Designing a nanobody against DndE

The starting design is a nanobody (VHH) that has no reliably predicted position on its target, the DNA sulfur modification protein DndE from Eubacteriales. All structures and binding effects described here are computed, and none has been checked by experiment.

Target sequence: MGFRLKTSKKTKEIFEEIGKSSNLKPFALSKIAVSLSLKDKTSIDDYENNDIDGLELQRSTVTGEFDAIFKALIEVNLNRNIDDDEYYPHYMKLHMDRGAELLLNRYKYSGGNLEKFLRNALNKGDANL

Starting design: QVQLVESGGGLVQPGGSLRLSCAASGFTVSKHAVTWVRQAPGKGPEWIATIYPQNMIQYDDSTKGRFTISRDNAKNTLYLQMTSLKPEDTALYYCAKPKSGSDASDSLDGYYRGPGTQVTVSS

A model of the two together, with the target as the first chain:
């Protein structure tokens, strides 16, 4: 028994769609989604998504060796320190769901070549990311 | 510093109802995941229900429809409303807050918890 991150159903569907064509696994897609959400200028506290019928993800799989970095980035985004259980699963879930929506939009606008789009965005710091 | 104190347990007949309370201090219940767990004699802990920020709620299938989790943010208190009680619901009930966002699956060492309140369902 424990607290696991559960995504929205829409996030599951997005990751399944993009995973089929990109060969990216949910744990890679989750990191990309969270990163996109952290760049979004709208406050995460204005985003609501209480759907938890999607993927169930373990923290070690989602964040891996970058766990401390993701927590720090979320705290910077919030402009305050947060407790560890507030960071994961709560804020991580919100950023993942919002990020999945952003990811889908960019995937569609890239003509389905997400890997190429993300490589260009990461290498150049492109605002399209 | 984190403290959880359960109350409201007792002896009740099958089919009866009971409301458990969990008074929390040292953290704000509306900003954290807080859960109800029960443990019957000779059994491991059994997860009942969790409430998250923004009122996301998960229930274990075995008690779904009979038990309702809620909180009162002004009183910093968590509740479990139990109805249609069965002898199988006899257990020590406690509320718990994880020390970390990691999965603390079967380990109680990863939780702050109270001493619990006994619920006994018997004729």
């Amino acid at each position: 028994m424990g607290f696991r991150l559960k995504t929205s159903k829409k996030t599951k569907e997005i990751f399944e769609e993009i995973g089929k064509s990109s060969n990216l696994k949910p744990f890679a897609l989750s990191k990309i989604a969270v990163s996109l959400s952290l760049k979004d200028k709208t406050s995460i506290d204005d985003y609501e998504n209480n759907d938890i019928d999607g993927l169930e993800l373990q923290r070690s799989t989602v964040t891996g060796e970058f766990d401390a970095i993701f927590k720090a980035l979320i705290e910077v985004n919030l402009n305050r320190n947060i407790d560890d259980d507030e960071y994961y699963p709560h804020y991580m879930k919100l950023h993942m769901d919002r990020g999945a929506e952003l990811l889908l939009n960019r995937y569609k606008y890239s003509g389905g070549n997400l890997e190429k789009f993300l490589r260009n965005a990461l290498n150049k710091g492109d605002a399209n990311l | 510093q984190v403290q959880l104190v359960e109350s409201g347990g007792g002896l009740v007949q099958p089919g009866g109802s009971l409301r458990l309370s969990c008074a929390a201090s040292g953290f704000t219940v509306s900003k954290h995941a807080v859960t109800w767990v029960r443990q019957a004699p000779g059994k491991g802990p059994e997860w009942i229900a969790t409430i998250y920020p923004q009122n996301m709620i998960q229930y274990d299938d075995s008690t779904k429809g009979r038990f309702t989790i809620s909180r009162d943010n002004a009183k910093n208190t968590l509740y479990l409303q139990m109805t249609s009680l069965k002898p199988e619901d006899t257990a020590l009930y406690y509320c718990a807050k994880p020390k970390s966002g990691s999965d603390a699956s079967d380990s109680l060492d990863g939780y702050y918890r109270g001493p619990g309140t006994q619920v006994t369902v018997s004729s």

Residues are numbered sequentially along each chain, not by an antibody scheme. Every mutation is made in the binder, on the best design so far, called the incumbent.

What does P98->L in CDR3 do to the starting design?

Result: It comes out far ahead in the prediction and becomes the incumbent. The binder now takes a defined position, with L98 resting against target D84 and D85. Leucine may supply useful packing, while removing proline may let the loop adopt a more suitable shape.

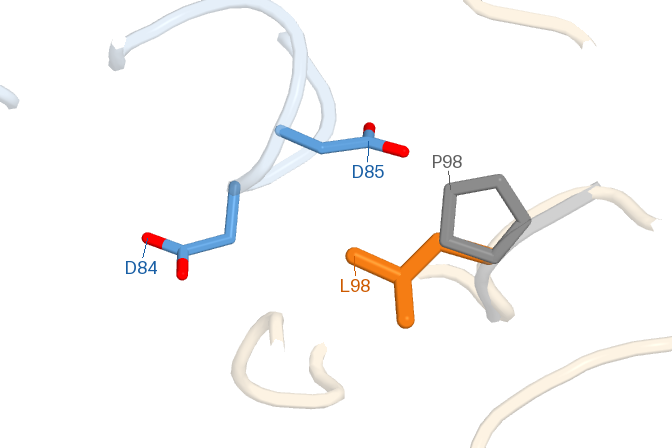
P98->L beside target D84 and D85, with the old binder laid onto the new pose, the old side chain gray, the new one orange and target residues blue. In every panel, a dashed line is a polar contact in that particular model; some don't hold up in repeat predictions, and the text doesn't count them.

How do Q54->Y and Q58->E in CDR2 fare together?

Result: The pair is computed to be strongly unfavorable and is dropped. In the incumbent, Q54 hydrogen-bonds to target H90 and, through its backbone, to N50, while binder Q58 bonds to the backbone of target R4. The mutant has no dependable placement, and neither mutation can be blamed alone.

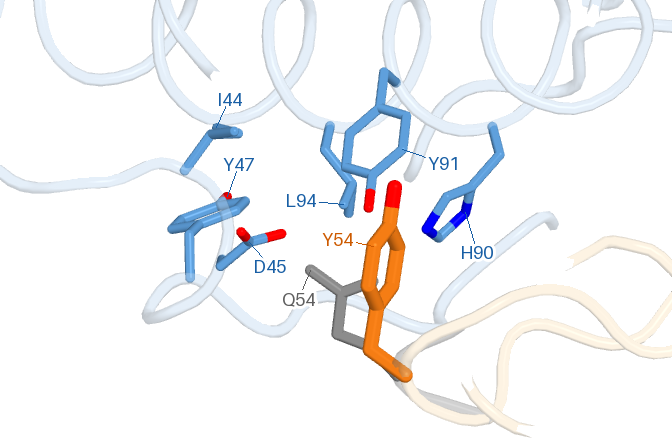
Q54->Y laid onto the earlier design's pose, near target D45, H90, Y91 and L94.

What follows from H32->Y in CDR1?

Result: By the model, this design is much less likely to bind, so H32 stays. Histidine hydrogen-bonds to target D83 and E86, whereas tyrosine only grazes D83. The larger ring may shift the binder: new contacts appear elsewhere, but the backbone bonds from binder A33 to target E86 and from binder Q54 to target N50 disappear.

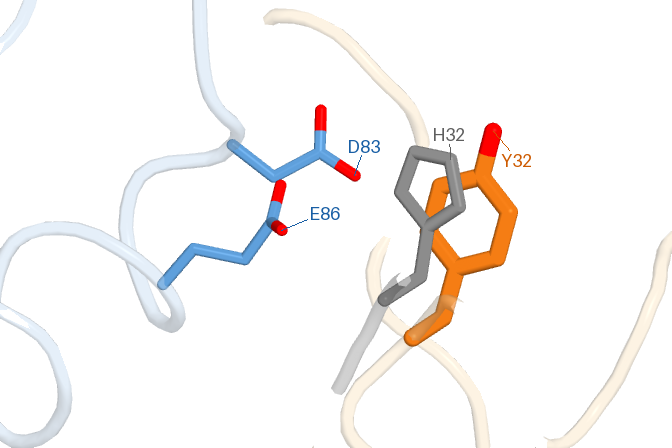
H32->Y with target D83 and E86.

Where do D103->K and A104->P in CDR3 leave the design?

Result: It moves ahead in the prediction, and both mutations are carried forward. Binder D103 sat near the like charge of target D84, while K103 forms a salt bridge with target D67, despite lying near the positive R59. Binder P104 still touches target D84 but gives up alanine's backbone hydrogen bond to it. The charge reversal plausibly suits this acidic patch, though its effect is not isolated.

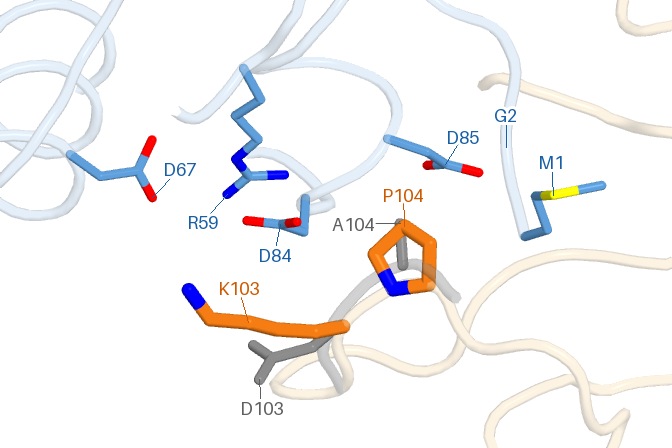
D103->K and A104->P with target R59, D67, D84 and D85.

What happens with H32->K in CDR1 plus Q58->E in CDR2?

Result: The combination is computed to be unfavorable, and the incumbent stands. K32 makes salt bridges with target D83 and E86, but binder A33 again loses its backbone bond to E86. E58 gives up glutamine's packing against target F3 and its bond to the R4 backbone. The new salt bridges apparently do not cover these losses.

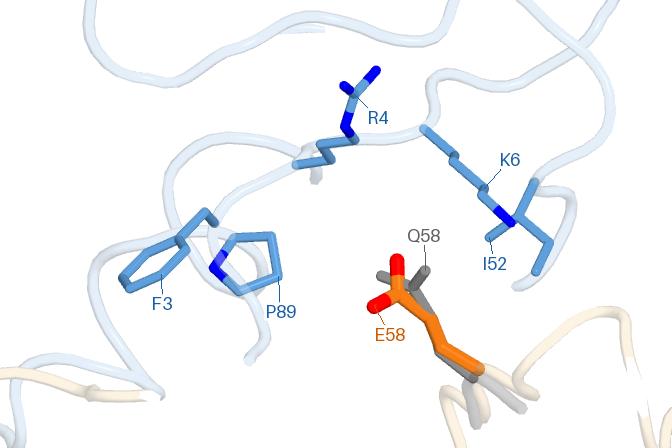
Q58->E with target F3, R4, K6 and P89.

How does L98->W in CDR3 compare with the incumbent?

Result: It falls far behind in the prediction, and leucine is retained. Tryptophan reaches target D83 as well as D84 and D85, yet binder T50 and Q58 come away from target F3, and binder Q54 stops packing against target H90. The bulky ring may gain local contact by disturbing the wider fit.

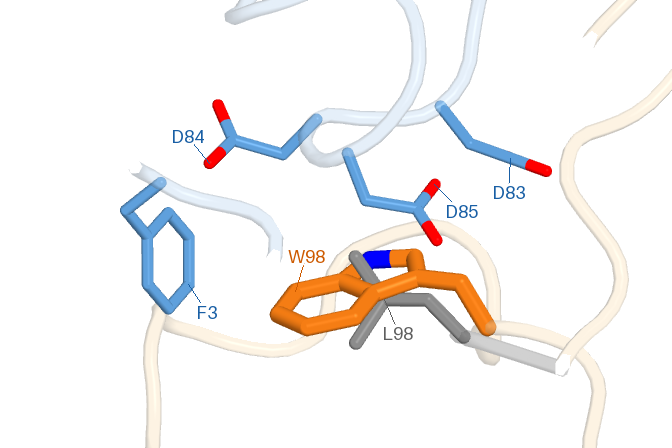
L98->W with target F3, D83, D84 and D85.

What is the effect of Q58->D in CDR2 with P104->V in CDR3?

Result: The model makes binding less likely, so neither is kept. D58 trades glutamine's contacts with target F3 and R4 for a salt bridge to K6 and contact with I52. V104 lies against target F3, D84 and D85 and restores a backbone bond to D84. Binder T50 and Q54 lose their packing against target F3 and H90, respectively, which may outweigh the gains.

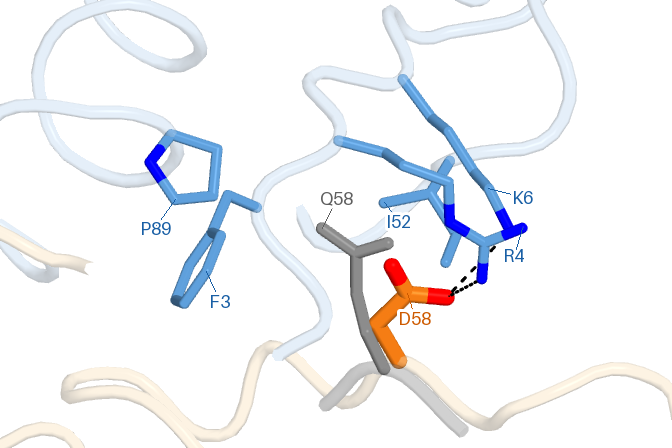
Q58->D with target F3, R4, K6 and I52.

What about Y52->F and Y59->L, both in CDR2?

Result: This design comes out behind in the prediction and is set aside. F52 keeps tyrosine's contacts with target P89 and H90 and adds F3, while binder position 59 goes from brushing F3 to having no consistent partner. Binder P53 and Q54 lose hydrogen bonds to target H90, suggesting that one or both tyrosines help position the loop.

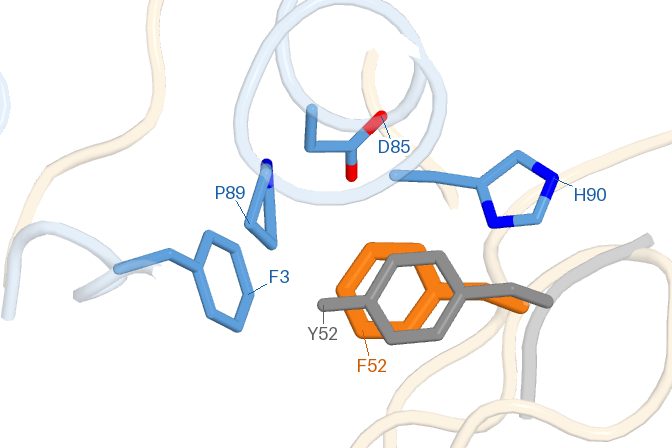
Y52->F with target F3, D85, P89 and H90.

How does the binder respond to N55->S in CDR2 and Y111->D in CDR3?

Result: It is far less likely to bind, by the model, and the incumbent remains. N55 only skims target N50, and binder Y111 only skims target M1, yet the mutant can no longer be placed with confidence. Such light contacts do not explain so large an effect.

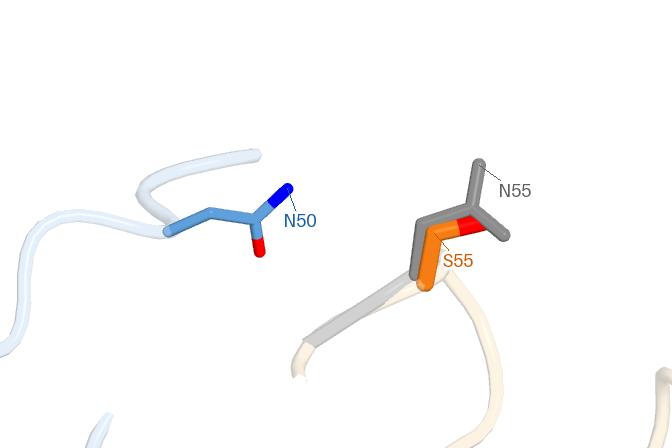
N55->S laid onto the earlier design's pose, beside target N50.

What does Q58->D do on its own?

Result: It is computed to be unfavorable, so Q58 stays. Aspartate forms salt bridges with target R4 and K6 but loses the R4 backbone bond and F3 packing. Binder T50 and Q54 again lose their packing against target F3 and H90. Glutamine's longer, neutral side chain, which can donate a hydrogen bond, seems to suit this site better than a complementary charge.

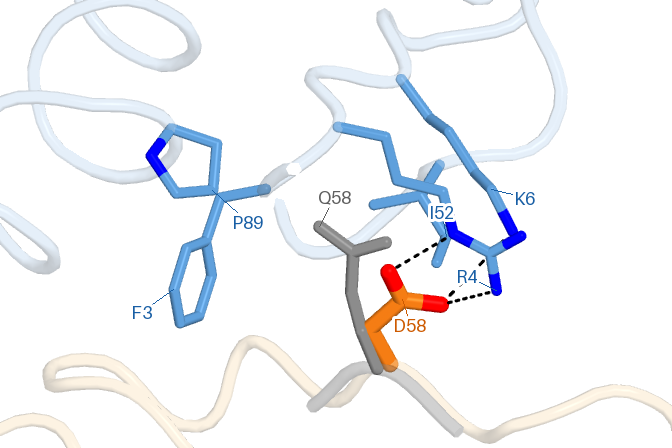
Q58->D among target F3, R4, K6, I52 and P89.

How do L98->F and Y111->W in CDR3 perform?

Result: The prediction puts them far behind, and both are discarded. Each new ring reaches target F3, but packing is lost between binder H32, T50 and Q54 and target E86, F3 and H90, respectively. The resemblance to L98->W suggests that aromatic bulk fits poorly at 98, although W111 may contribute.

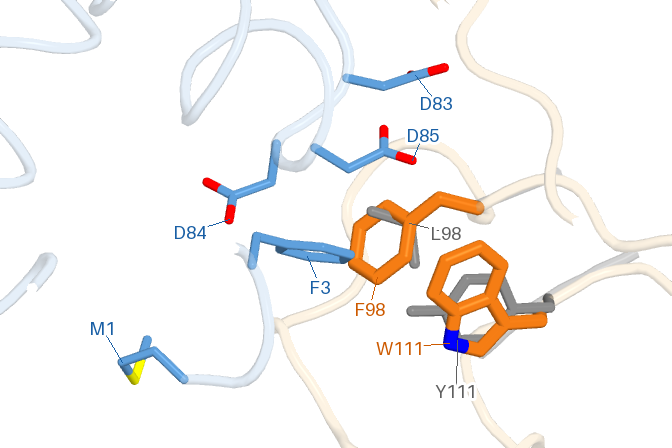
L98->F and Y111->W with target M1, F3, D84 and D85.

What comes of P53->A and Q54->K in CDR2?

Result: The pair is computed to be favorable and gives the new incumbent. The backbone bond at binder position 53 moves from target H90 to E86. K54 keeps the backbone bond to target N50, forms a salt bridge with E48, bonds to the D45 backbone and lies against D45, H90, Y91 and L94. Lysine's long carbon chain and positive tip appear well matched to this partly nonpolar, partly acidic site, though A53 may share the credit. Binder H32 meanwhile switches its hydrogen bond from target E86 to D83.

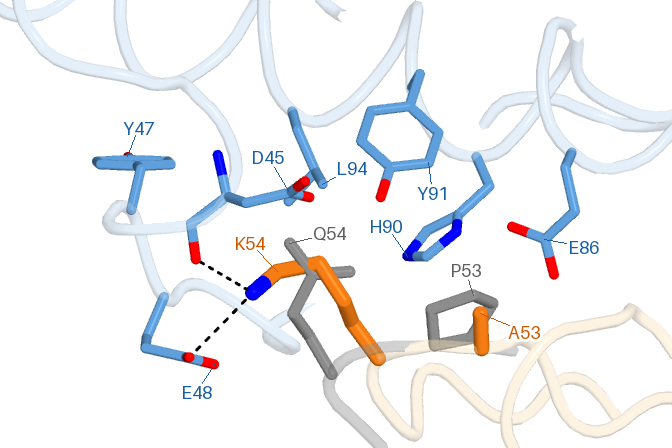
P53->A and Q54->K with target D45, E48, E86, H90, Y91 and L94.

What do S100->E and P104->V in CDR3 bring?

Result: The design is about level in the prediction, so the incumbent is kept. Neither serine nor glutamate at 100 has a stable partner on the target. V104 covers target F3, D84 and D85, as proline does in this incumbent, and adds a backbone bond to D84 without evident net benefit.

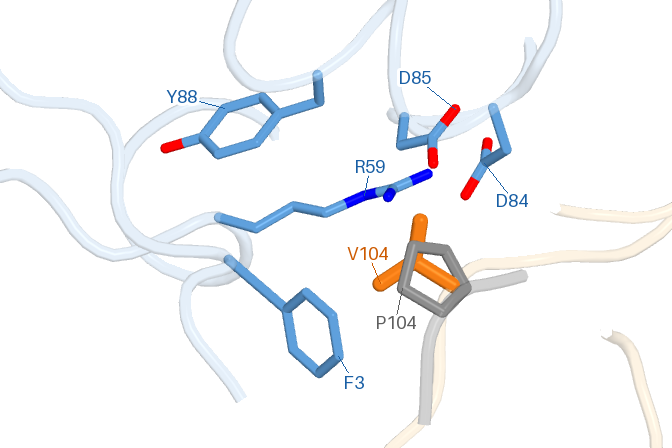
P104->V with target F3, D84 and D85.

How does a design with A53->Y in CDR2 and S105->I in CDR3 compare?

Result: It trails the incumbent in the prediction and is not adopted. Y53 bonds through its backbone to both target E86 and H90, while I105 loses serine's faint contact with target F3. Binder K54 loses its salt bridge to target E48, its bond to N50 and its packing against H90, so the large tyrosine may be displacing its neighbor.

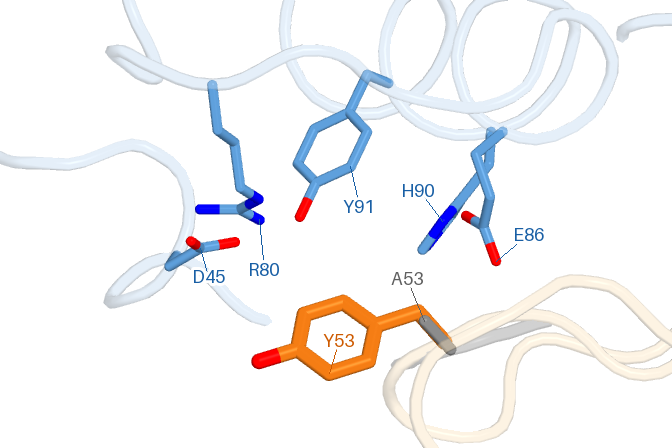
A53->Y with target D45, E86, H90 and Y91.

What happens with L98->P and S102->G in CDR3?

Result: Binding becomes much less likely, by the model, and the incumbent holds. P98 touches target D83 and D85 instead of D84 and D85, while binder position 102 only grazes D84 either way. Binder K54 loses packing against target D45 and Y91, as does binder K103 against target D84. Given the earlier effect of P98->L, proline is the likelier cause.

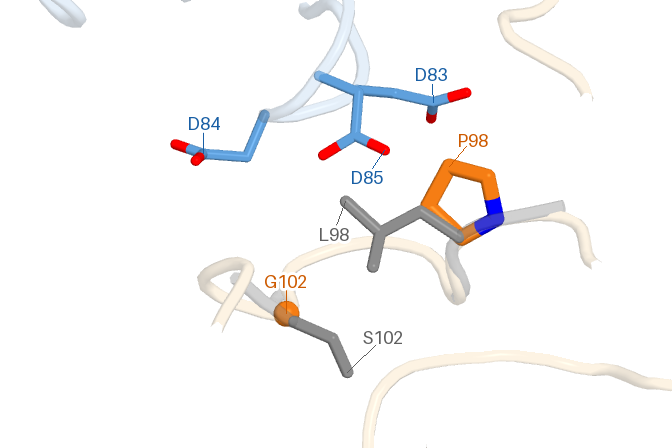
L98->P and S102->G with target D83, D84 and D85.

The best design overall carries P53->A, Q54->K, P98->L, D103->K and A104->P. It comes out far ahead of the start in the prediction, with a confidently modeled interface.

Final design: QVQLVESGGGLVQPGGSLRLSCAASGFTVSKHAVTWVRQAPGKGPEWIATIYAKNMIQYDDSTKGRFTISRDNAKNTLYLQMTSLKPEDTALYYCAKLKSGSKPSDSLDGYYRGPGTQVTVSS

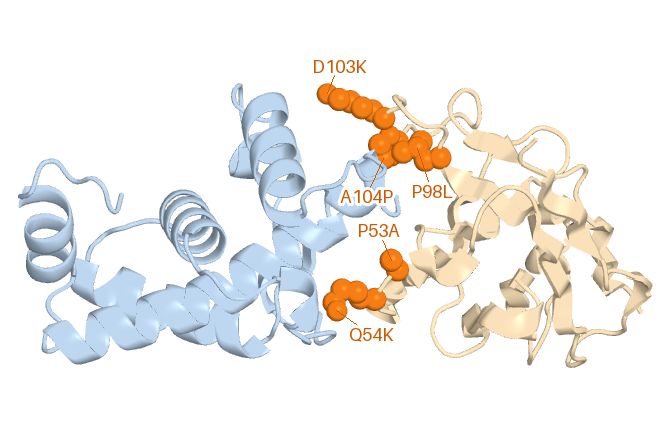
The final complex, with the target pale blue, the binder pale orange and side chains that differ from the start as orange spheres.

Against DndE, the predictions favor a binder whose CDR2 and CDR3 carry most of the interface. The clearest preference is for leucine at binder position 98, against target D84 and D85. Lysines at 54 and 103, each introduced with a neighboring mutation, pair with target E48 and D67. A small residue seems to suit binder position 53, and proline or valine appears acceptable at 104. The predictions also favor keeping H32 near target D83 and Q58 at the target R4 backbone. Around these, binder A33 bonds to target E86, binder K97 pairs with target D83, and binder Y52 and M56 rest against target H90.

The changes to avoid, by the model, are proline or aromatic rings at binder position 98, tyrosine at 32 and acidic residues at 58. The paired changes at 52 and 59, at 53 and 105, and at 55 and 111 also call for caution. Added contacts, even salt bridges, tend not to help in the prediction when the surrounding packing and backbone hydrogen bonds are lost.